# Case Study: A Nanobody Against the Flagellar Protein FlhE

The target is FlhE, a flagellar protein from Enterobacterales.

Target sequence: MKRRVMAILALLPLMAQANDGAWSASARGPALSNAGVQASSQPLTASEKINGTMTLVYWRYELNGPAPAGLQARLCSSQRCVPLEGASGATRGLTNVSADEPLRFIFGVEGSGQLKRVLRVLNADVMVNYRGAQ

Starting nanobody: QVQLVESGGGLVQAGGSLRLSCAASGRTLKILSMGWFRQAPGKERDIVAAILIFLGFIYYADSVKGRFTISRDNAKNTVYLQMNSLKPEDTAVYYCNAVVRTKKKKIQYFSWGQGTQVTVSS

Folding the sequences together gives this model.
């Protein structure tokens, strides 16, 4: 009379994880007048608490003019920084950082002395993909 | 909720071409990005190309730059992936992805397609 159904049903529900997502943010970047120093964007934050870890992060920043020679840009969590090539891209270098940890862009120009032109970072933007906790 | 339907996969010889399409349908509030990920057997799903509508640029993975082109038909909420000069290493299930803003607007969500198989034979 009774059929054996148990073995199939025990494997189903935990495979359907629907808690992956993304957050995005924009911040003003800093201005730099001198080589040999660093300056930070305002923090880029999720709008609410997220329980999970970062996976792929897309990023972009905009300068007031051509990038100066020796420009160094990094995207940083509190524990870890990833170097950035160019003015936009993607990185997996923040994989497993807590999903809602604030991020900051850090800028510097190699060398010393006053820059010929003040470097202004007009905007700094991210889209952070994350995997939710289980 | 947005639904994504991929098409255009198949079997092709190395050096050949395929064009994938992904149509977004259903009620959509705002799409922030659309793109393609791929997953080869035994590997993690990884980014191929994306149109970052919110950020305002197009991204390509290094392994596909110059061979693949992503494009979008805004009127139809459809993205395409033109895949040229295909290699056996491109063999994978290709998934369309969209990041959408819901009516709550606090958290952005992934929407995934079912996937379409691309097999490149040598």
């Amino acid at each position: 009379m009774k059929r054996r159904v148990m073995a199939i049903l025990a494997l189903l529900p935990l495979m359907a994880q629907a808690n992956d997502g993304a957050w995005s943010a924009s911040a003003r970047g800093p201005a730099l007048s001198n080589a040999g120093v660093q300056a930070s964007s305002q923090p880029l934050t999720a709008s609410e608490k997220i329980n999970g870890t970062m996976t792929l992060v897309y990023w972009r920043y905009e300068l007031n003019g051509p990038a100066p020679a020796g420009l160094q840009a990094r995207l940083c969590s509190s524990q870890r920084c990833v170097p950035l090539e160019g003015a936009s891209g993607a990185t997996r270098g923040l994989t497993n950082v807590s999903a809602d940890e604030p991020l900051r862009f850090i800028f510097g120009v190699e060398g010393s002395g006053q820059l010929k032109r003040v470097l202004r970072v007009l905007n700094a933007d991210v889209m952070v993909n994350y995997r939710g906790a289980q | 909720q947005v639904q994504l339907v991929e098409s255009g996969g198949g079997l092709v010889q190395a050096g050949g071409s395929l064009r994938l399409s992904c149509a977004a349908s259903g009620r959509t509030l705002k799409i922030l990005s659309m793109g393609w990920f791929r997953q080869a057997p035994g590997k993690e799903r990884d980014i191929v190309a994306a149109i970052l509508i919110f950020l305002g640029f197009i991204y390509y993975a290094d392994s596909v730059k110059g061979r693949f082109t992503i494009s979008r038909d805004n009127a139809k909420n459809t993205v395409y992936l033109q895949m040229n000069s295909l290699k056996p290493e491109d063999t994978a299930v290709y998934y369309c992805n969209a990041v959408v803003r819901t009516k709550k607007k606090k958290i952005q969500y992934f929407s995934w397609g079912q996937g379409t198989q691309v097999t490149v034979s040598s």

Every structure and every outcome described here was computed; none was measured in an experiment.

## 1. L32→Y

Residues are numbered sequentially along each chain. Binder residue L32 sits in CDR1, where its side chain packed against target residue M127. The substitution put a larger aromatic ring with a hydroxyl group in its place.

The change was predicted to be neutral, so the starting design remained the baseline. Y32 still packed on M127. Nearby, V99 of CDR3 turned from A22 to M127, and A50 lost its contact with Y58. Probably either side chain offers enough nonpolar surface for methionine.

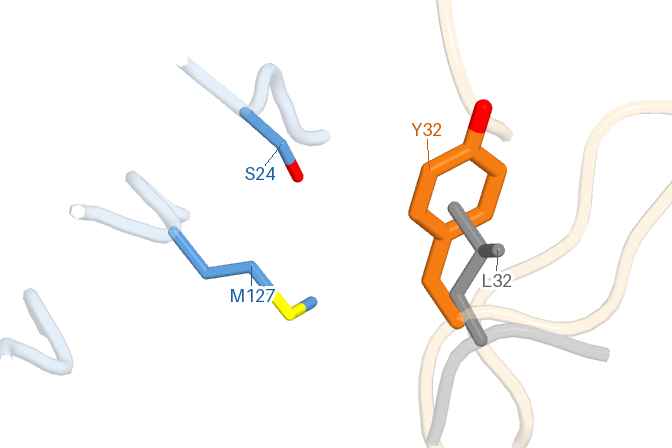
Close-up of L32→Y near target residues S24 and M127, with the old side chain in gray, the new one in orange and the target's residues in blue. Throughout, dashed lines are the polar contacts of just the one model drawn; the text goes by what most predictions agree on, which may be fewer bonds.

## 2. Y59→S

Y59 lies at the end of CDR2. Its ring packed on the target's Y58, G89 and A90. Serine replaced the ring with a small hydroxyl-bearing side chain.

By the score, the variant was far inferior, and the baseline stood. S59 touched only Y58, losing G89 and A90. A50 also lost Y58, and the backbone hydrogen bond from G56 to R60 disappeared, although L55 gained packing on R60. The likely reason is size: serine is too small to cover the surface that tyrosine covered.

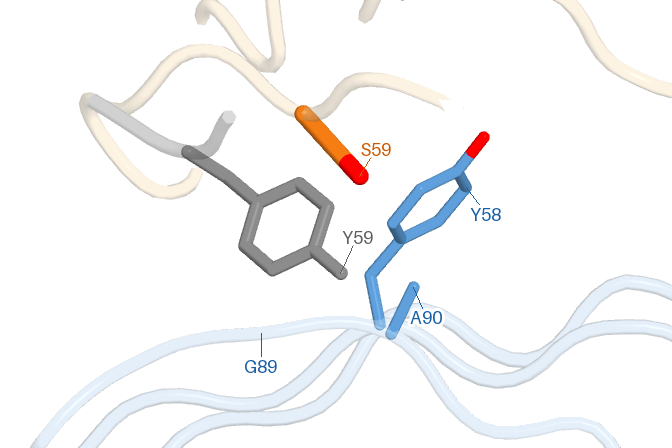
Close-up of Y59→S, with target residues Y58, G89 and A90.

## 3. S33→A

S33, in CDR1, came only marginally close to M127 in the baseline. Alanine removes its hydroxyl and leaves a small nonpolar side chain.

The model saw no real difference, and the baseline was kept. A33 now packed on M127, as did V99, while F54 of CDR2 lost that same residue. The contacts around the methionine were redistributed, which may be why the prediction hardly moved.

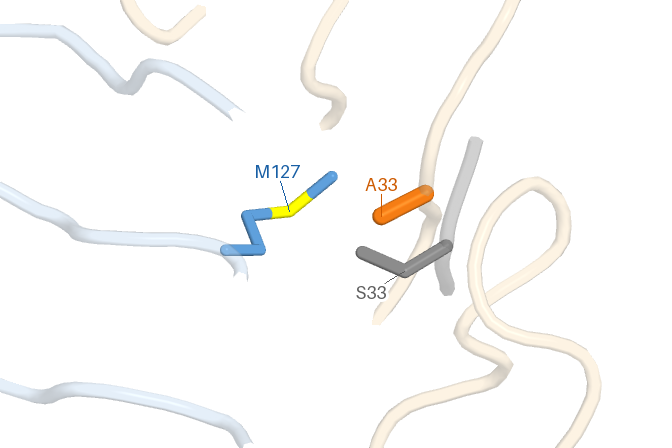
Close-up of S33→A beside target residue M127.

## 4. I107→T

I107, in CDR3, packed its greasy side chain against E48, an acidic target residue. Threonine is smaller and carries a hydroxyl group.

This too was predicted to be neutral; the baseline did not change. T107 exchanged packing for a hydrogen bond to E48. Elsewhere, W112 gained packing on Q17 and L55 on R60, but G56 lost its backbone hydrogen bond to R60. A polar partner suits glutamate, yet the lost packing may have offset that gain.

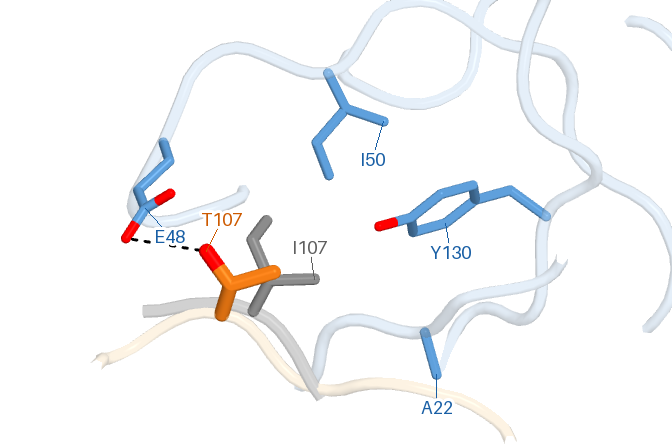
Close-up of I107→T, with target residues A22, E48, I50 and Y130.

## 5. F57→Y

In CDR2, F57 packed on R60, S88 and G89 of the target. Tyrosine keeps the ring and adds a hydroxyl group.

The variant was less likely to bind, by the model, and was not carried forward. Y57 formed side-chain hydrogen bonds to the backbone of W59 and G89 and still packed on S88, but its packing on R60 and G89 was gone. L55 gained R60, while A50 lost Y58 and G56 lost its backbone hydrogen bond. The new hydrogen bonds apparently did not repay the lost packing.

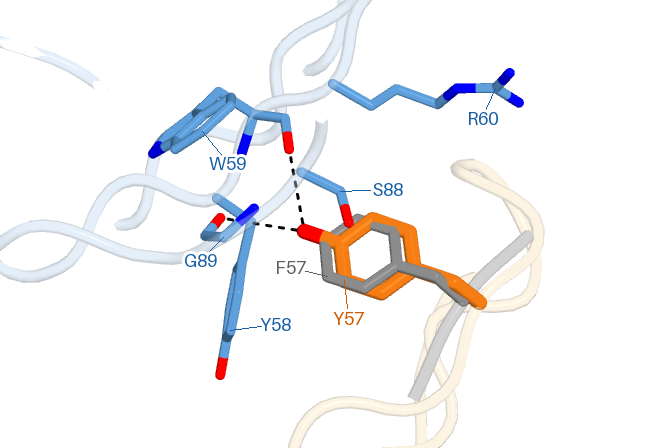
Close-up of F57→Y among target residues Y58, W59, R60, S88 and G89.

## 6. L55→E

L55, also in CDR2, packed on Y58, D125, V126 and M127, while its backbone hydrogen-bonded to R60. Glutamate brings a negative charge to this largely nonpolar setting.

The prediction was strongly deleterious, leaving the baseline in place. The model could not place this variant on the target with confidence, so there are no new contacts to interpret. A charge is costly to bury against nonpolar side chains, and D125 is likely to repel it.

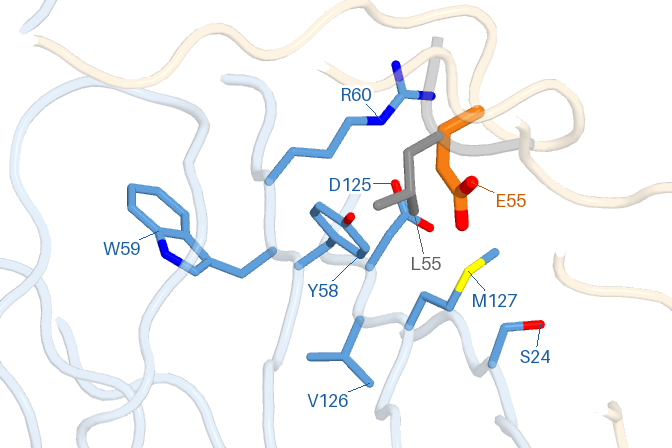
Close-up of L55→E, with target residues S24, Y58, W59, R60, D125, V126 and M127.

## 7. F57→H

This round returned to F57 and its packing on R60, S88 and G89. Histidine is also aromatic, but smaller and more polar than phenylalanine.

The variant proved far inferior by the score, and the baseline held. Again the model gave no trustworthy placement, so the contacts cannot explain the loss. A plausible cause is that histidine supplies less nonpolar surface.

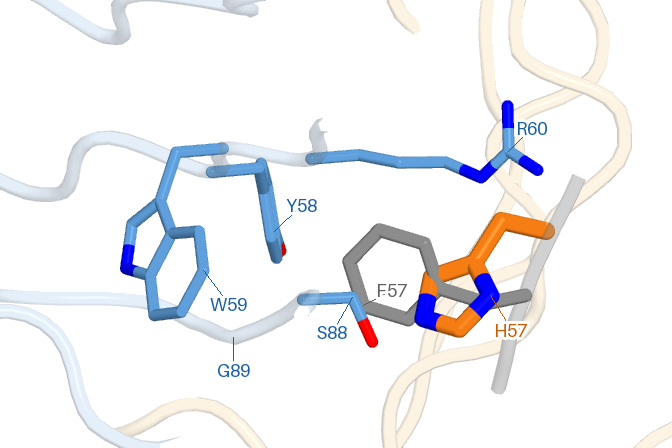
Close-up of F57→H, with target residues Y58, W59, R60, S88 and G89.

## 8. L55→Q

L55 was still in its original setting, against Y58, D125, V126 and M127. Glutamine is polar like glutamate but has no charge.

It was far less likely to bind, by the model, and was set aside. No reliable placement emerged here either. Since the uncharged side chain fared as badly as the charged one, polarity itself is probably a problem at position 55.

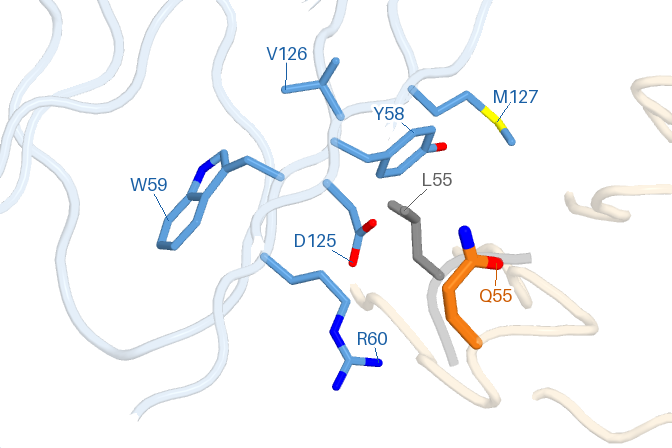
Close-up of L55→Q, with target residues Y58, W59, R60, D125, V126 and M127.

## 9. F54→I

F54, in CDR2, packed on S24 and M127. Isoleucine is also hydrophobic, but it is smaller and has no ring.

The substitution was predicted to be beneficial and became the new baseline. I54 itself made only slight contact with S24 and M127. S33 and V99, however, both gained packing on M127, while L55 lost D125. The smaller side chain may have left room for these neighbors to share the methionine.

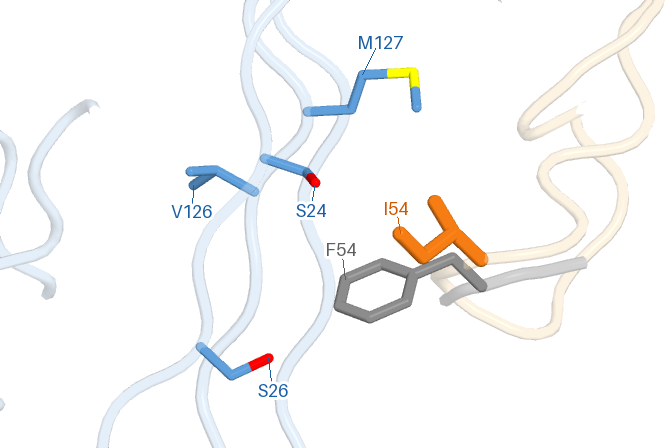
Close-up of F54→I, with target residues S24, S26, V126 and M127.

## 10. L52→V

With I54 in place, L52 of CDR2 packed on Y58. Valine is a slightly shorter hydrophobic residue.

By the score the two were about equal, so the F54→I design remained the baseline. V52 kept its packing on Y58. F57 gained Y58, L55 exchanged M127 for D125, Q108 gained a side-chain hydrogen bond to the backbone of W23, and S33 lost M127. Either aliphatic side chain seems able to serve against this tyrosine.

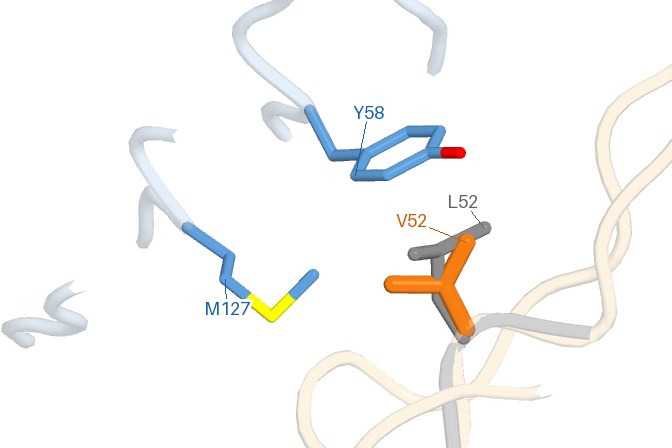
Close-up of L52→V, with target residues Y58 and M127.

## 11. F57→H

The histidine substitution was now tried beside I54. In this baseline, F57 packed on W59, R60, S88 and G89.

The outcome was again predicted to be strongly deleterious, and the baseline survived. This time the contacts could be read: H57 packed on R60 and S88 and hydrogen-bonded to S88, but lost W59 and G89. I54 gained M127 and L55 gained D125, whereas L55 and V99 lost M127 and G56 lost its backbone bond to R60. One hydrogen bond probably could not replace phenylalanine's broader nonpolar contact.

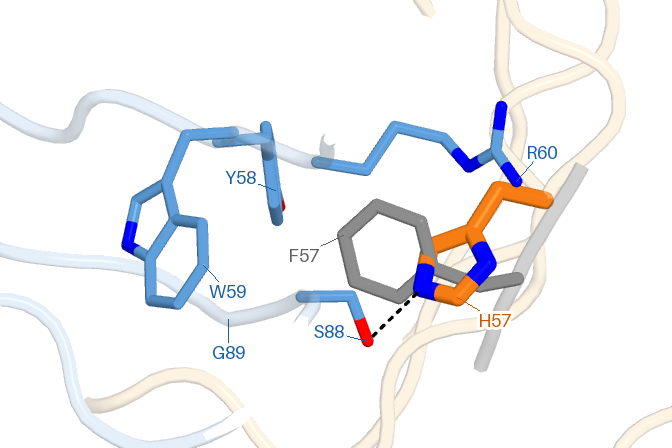
Close-up of F57→H in the F54→I design, with target residues Y58, W59, R60, S88 and G89.

## 12. S33→R

S33 now packed on M127. Arginine is much longer and positively charged.

The model rated the variant less likely to bind, and it was dropped. R33 packed on Y58 and M127 and hydrogen-bonded to N129, so its own contacts increased. But F37 lost L56, and F110 lost D20. The bulky, charged side chain may have disturbed packing elsewhere.

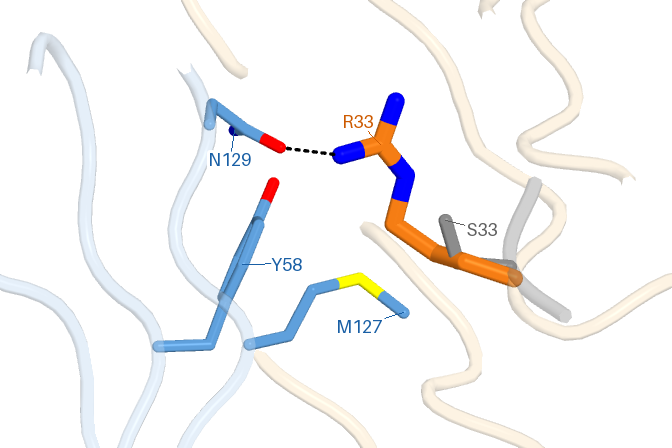
Close-up of S33→R, with target residues Y58, M127 and N129.

## 13. Y59→E

Y59 continued to pack on Y58, G89 and A90. Glutamate replaces its ring with a flexible, negatively charged side chain.

This was inferior by the score, and the baseline stayed put. E59 touched the same three residues. I47 gained Y58 and L55 gained D125, but S33, L55 and V99 all lost M127. The contacts at position 59 alone do not explain the decline; losing the aromatic ring may matter.

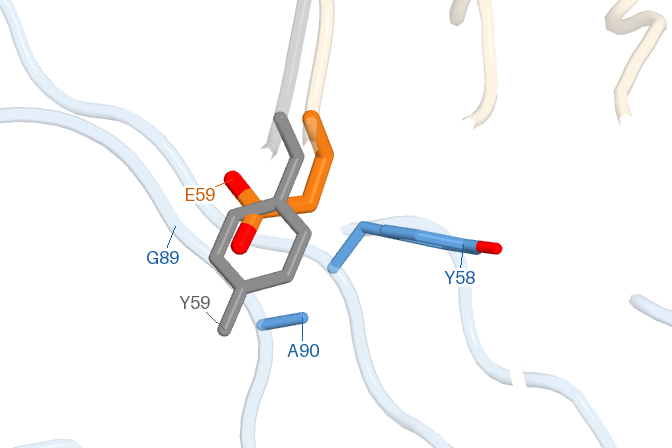
Close-up of Y59→E, with target residues Y58, G89 and A90.

## 14. Y59→D

At the same position, against the same three target residues, aspartate offers a negative charge on a shorter side chain.

It was predicted to be severely deleterious and was not kept. D59 packed only on Y58, while I107 lost E48 and F110 lost D20. Short reach, together with the missing ring, is the probable cause.

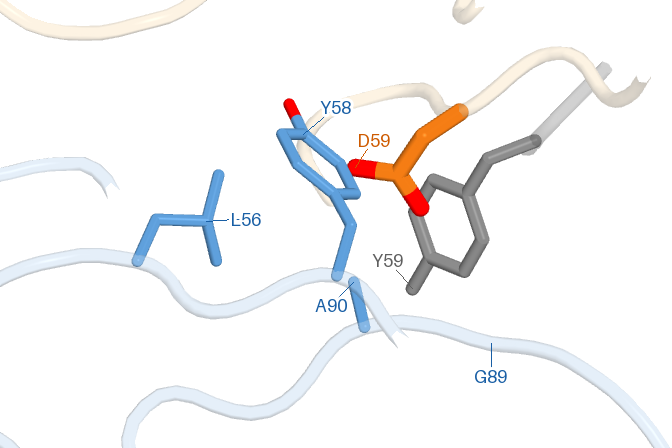
Close-up of Y59→D, with target residues L56, Y58, G89 and A90.

## 15. V99→R

V99, in CDR3, packed on A22 and M127. Arginine exchanges this compact hydrophobic residue for a long, charged one.

The variant was less likely to bind, by the model, so the baseline stood. R99 kept M127, hydrogen-bonded to N129 and reached the backbone of W23 and V128. L52 gained M127, L55 gained D125 and F110 gained A22. Against this, R99 itself lost A22, S33 lost M127, and L55 lost Y58 and V126. The added hydrogen bonds perhaps did not cover the cost of placing a charge here.

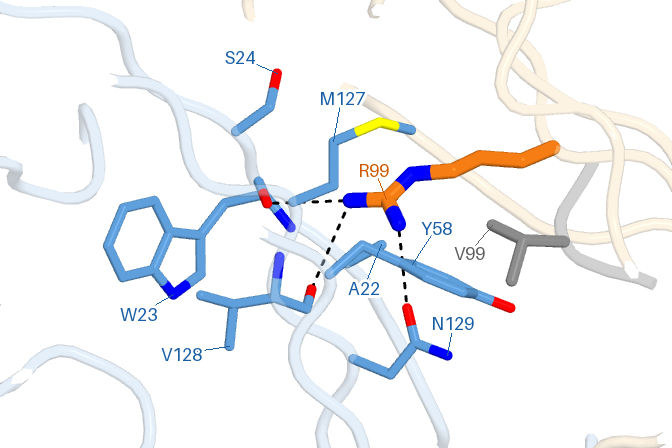
Close-up of V99→R, with target residues A22, W23, S24, Y58, M127, V128 and N129.

## 16. I107→H

I107 still packed on E48. Histidine is a polar aromatic residue that can carry a positive charge.

The substitution was superior by the score, and it joined F54→I in the new baseline. H107 both packed on E48 and hydrogen-bonded to it, with no other contact changes. Histidine's combination of packing and polarity likely suits an acidic neighbor.

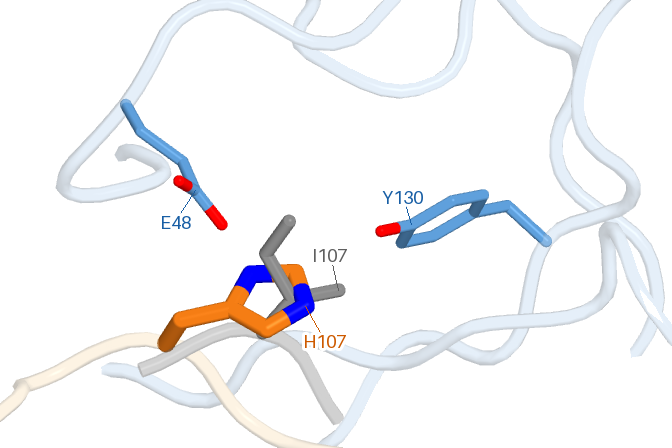
Close-up of I107→H, with target residues E48 and Y130.

## 17. F110→I

F110, in CDR3, packed on D20, G21 and N129. Isoleucine stays hydrophobic but gives up the ring.

The prediction was neutral, and the baseline was retained. I110 held all three contacts. L55 gained R60, and Q108 gained a backbone-to-backbone hydrogen bond with A22, while Y59 lost Y58 and W112 lost its hydrogen bond to D20. Hydrophobic bulk, rather than aromaticity, may be what matters here.

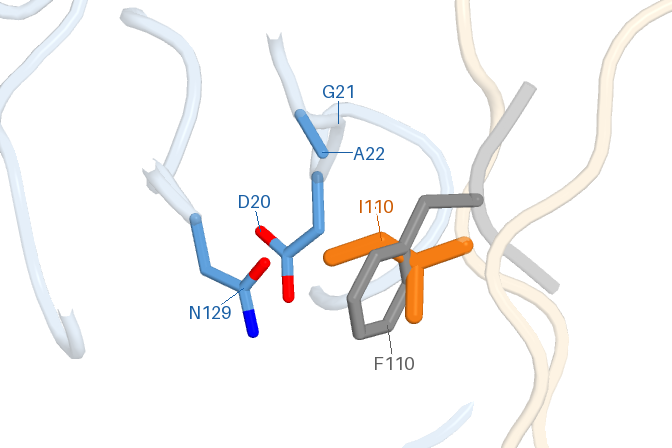
Close-up of F110→I, with target residues D20, G21, A22 and N129.

## The Best Design

The best-ranked design carries F54→I + I107→H and is predicted to be better than the start.

Final sequence: QVQLVESGGGLVQAGGSLRLSCAASGRTLKILSMGWFRQAPGKERDIVAAILIILGFIYYADSVKGRFTISRDNAKNTVYLQMNSLKPEDTAVYYCNAVVRTKKKKHQYFSWGQGTQVTVSS

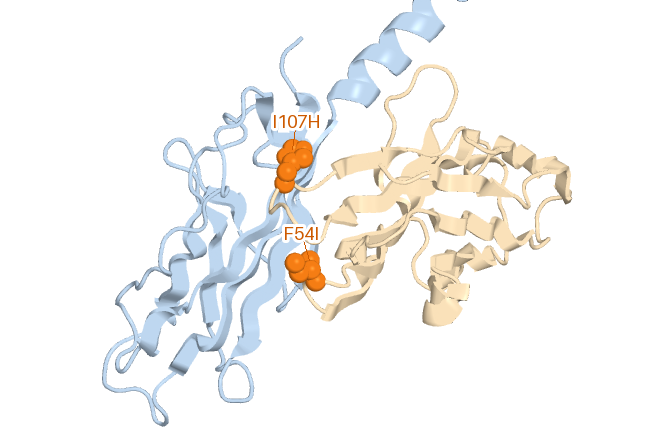
The whole final complex, with the target in pale blue, the binder in pale orange, and the side chains that differ from the start, I54 and H107, as orange spheres.

## What This Target Wants from a Binder

The predictions favor a hydrophobic CDR2 core. Position 55 wants leucine against Y58, V126 and M127; both polar replacements fared very badly. Position 57 wants phenylalanine, since tyrosine lost ground and histidine lost far more, in two backgrounds. Position 59 favors tyrosine over serine, aspartate or glutamate. Position 52 accepts leucine or valine, and position 54 favored isoleucine over phenylalanine.

Around M127, position 33 should stay small, and position 99 favors valine over arginine. Position 32 tolerated leucine or tyrosine. At position 107, facing E48, histidine was favored; threonine's hydrogen bond alone brought no predicted gain. Position 110 tolerated either phenylalanine or isoleucine.

The main things to avoid are polar or charged side chains in the hydrophobic CDR2 core and long charged ones near M127. A new hydrogen bond is not enough if it costs packing. The salt bridge from the binder's D46 to R92, and the packing of F37 and I47 on L56, were present in the final model but never tested by substitution, so their importance remains open.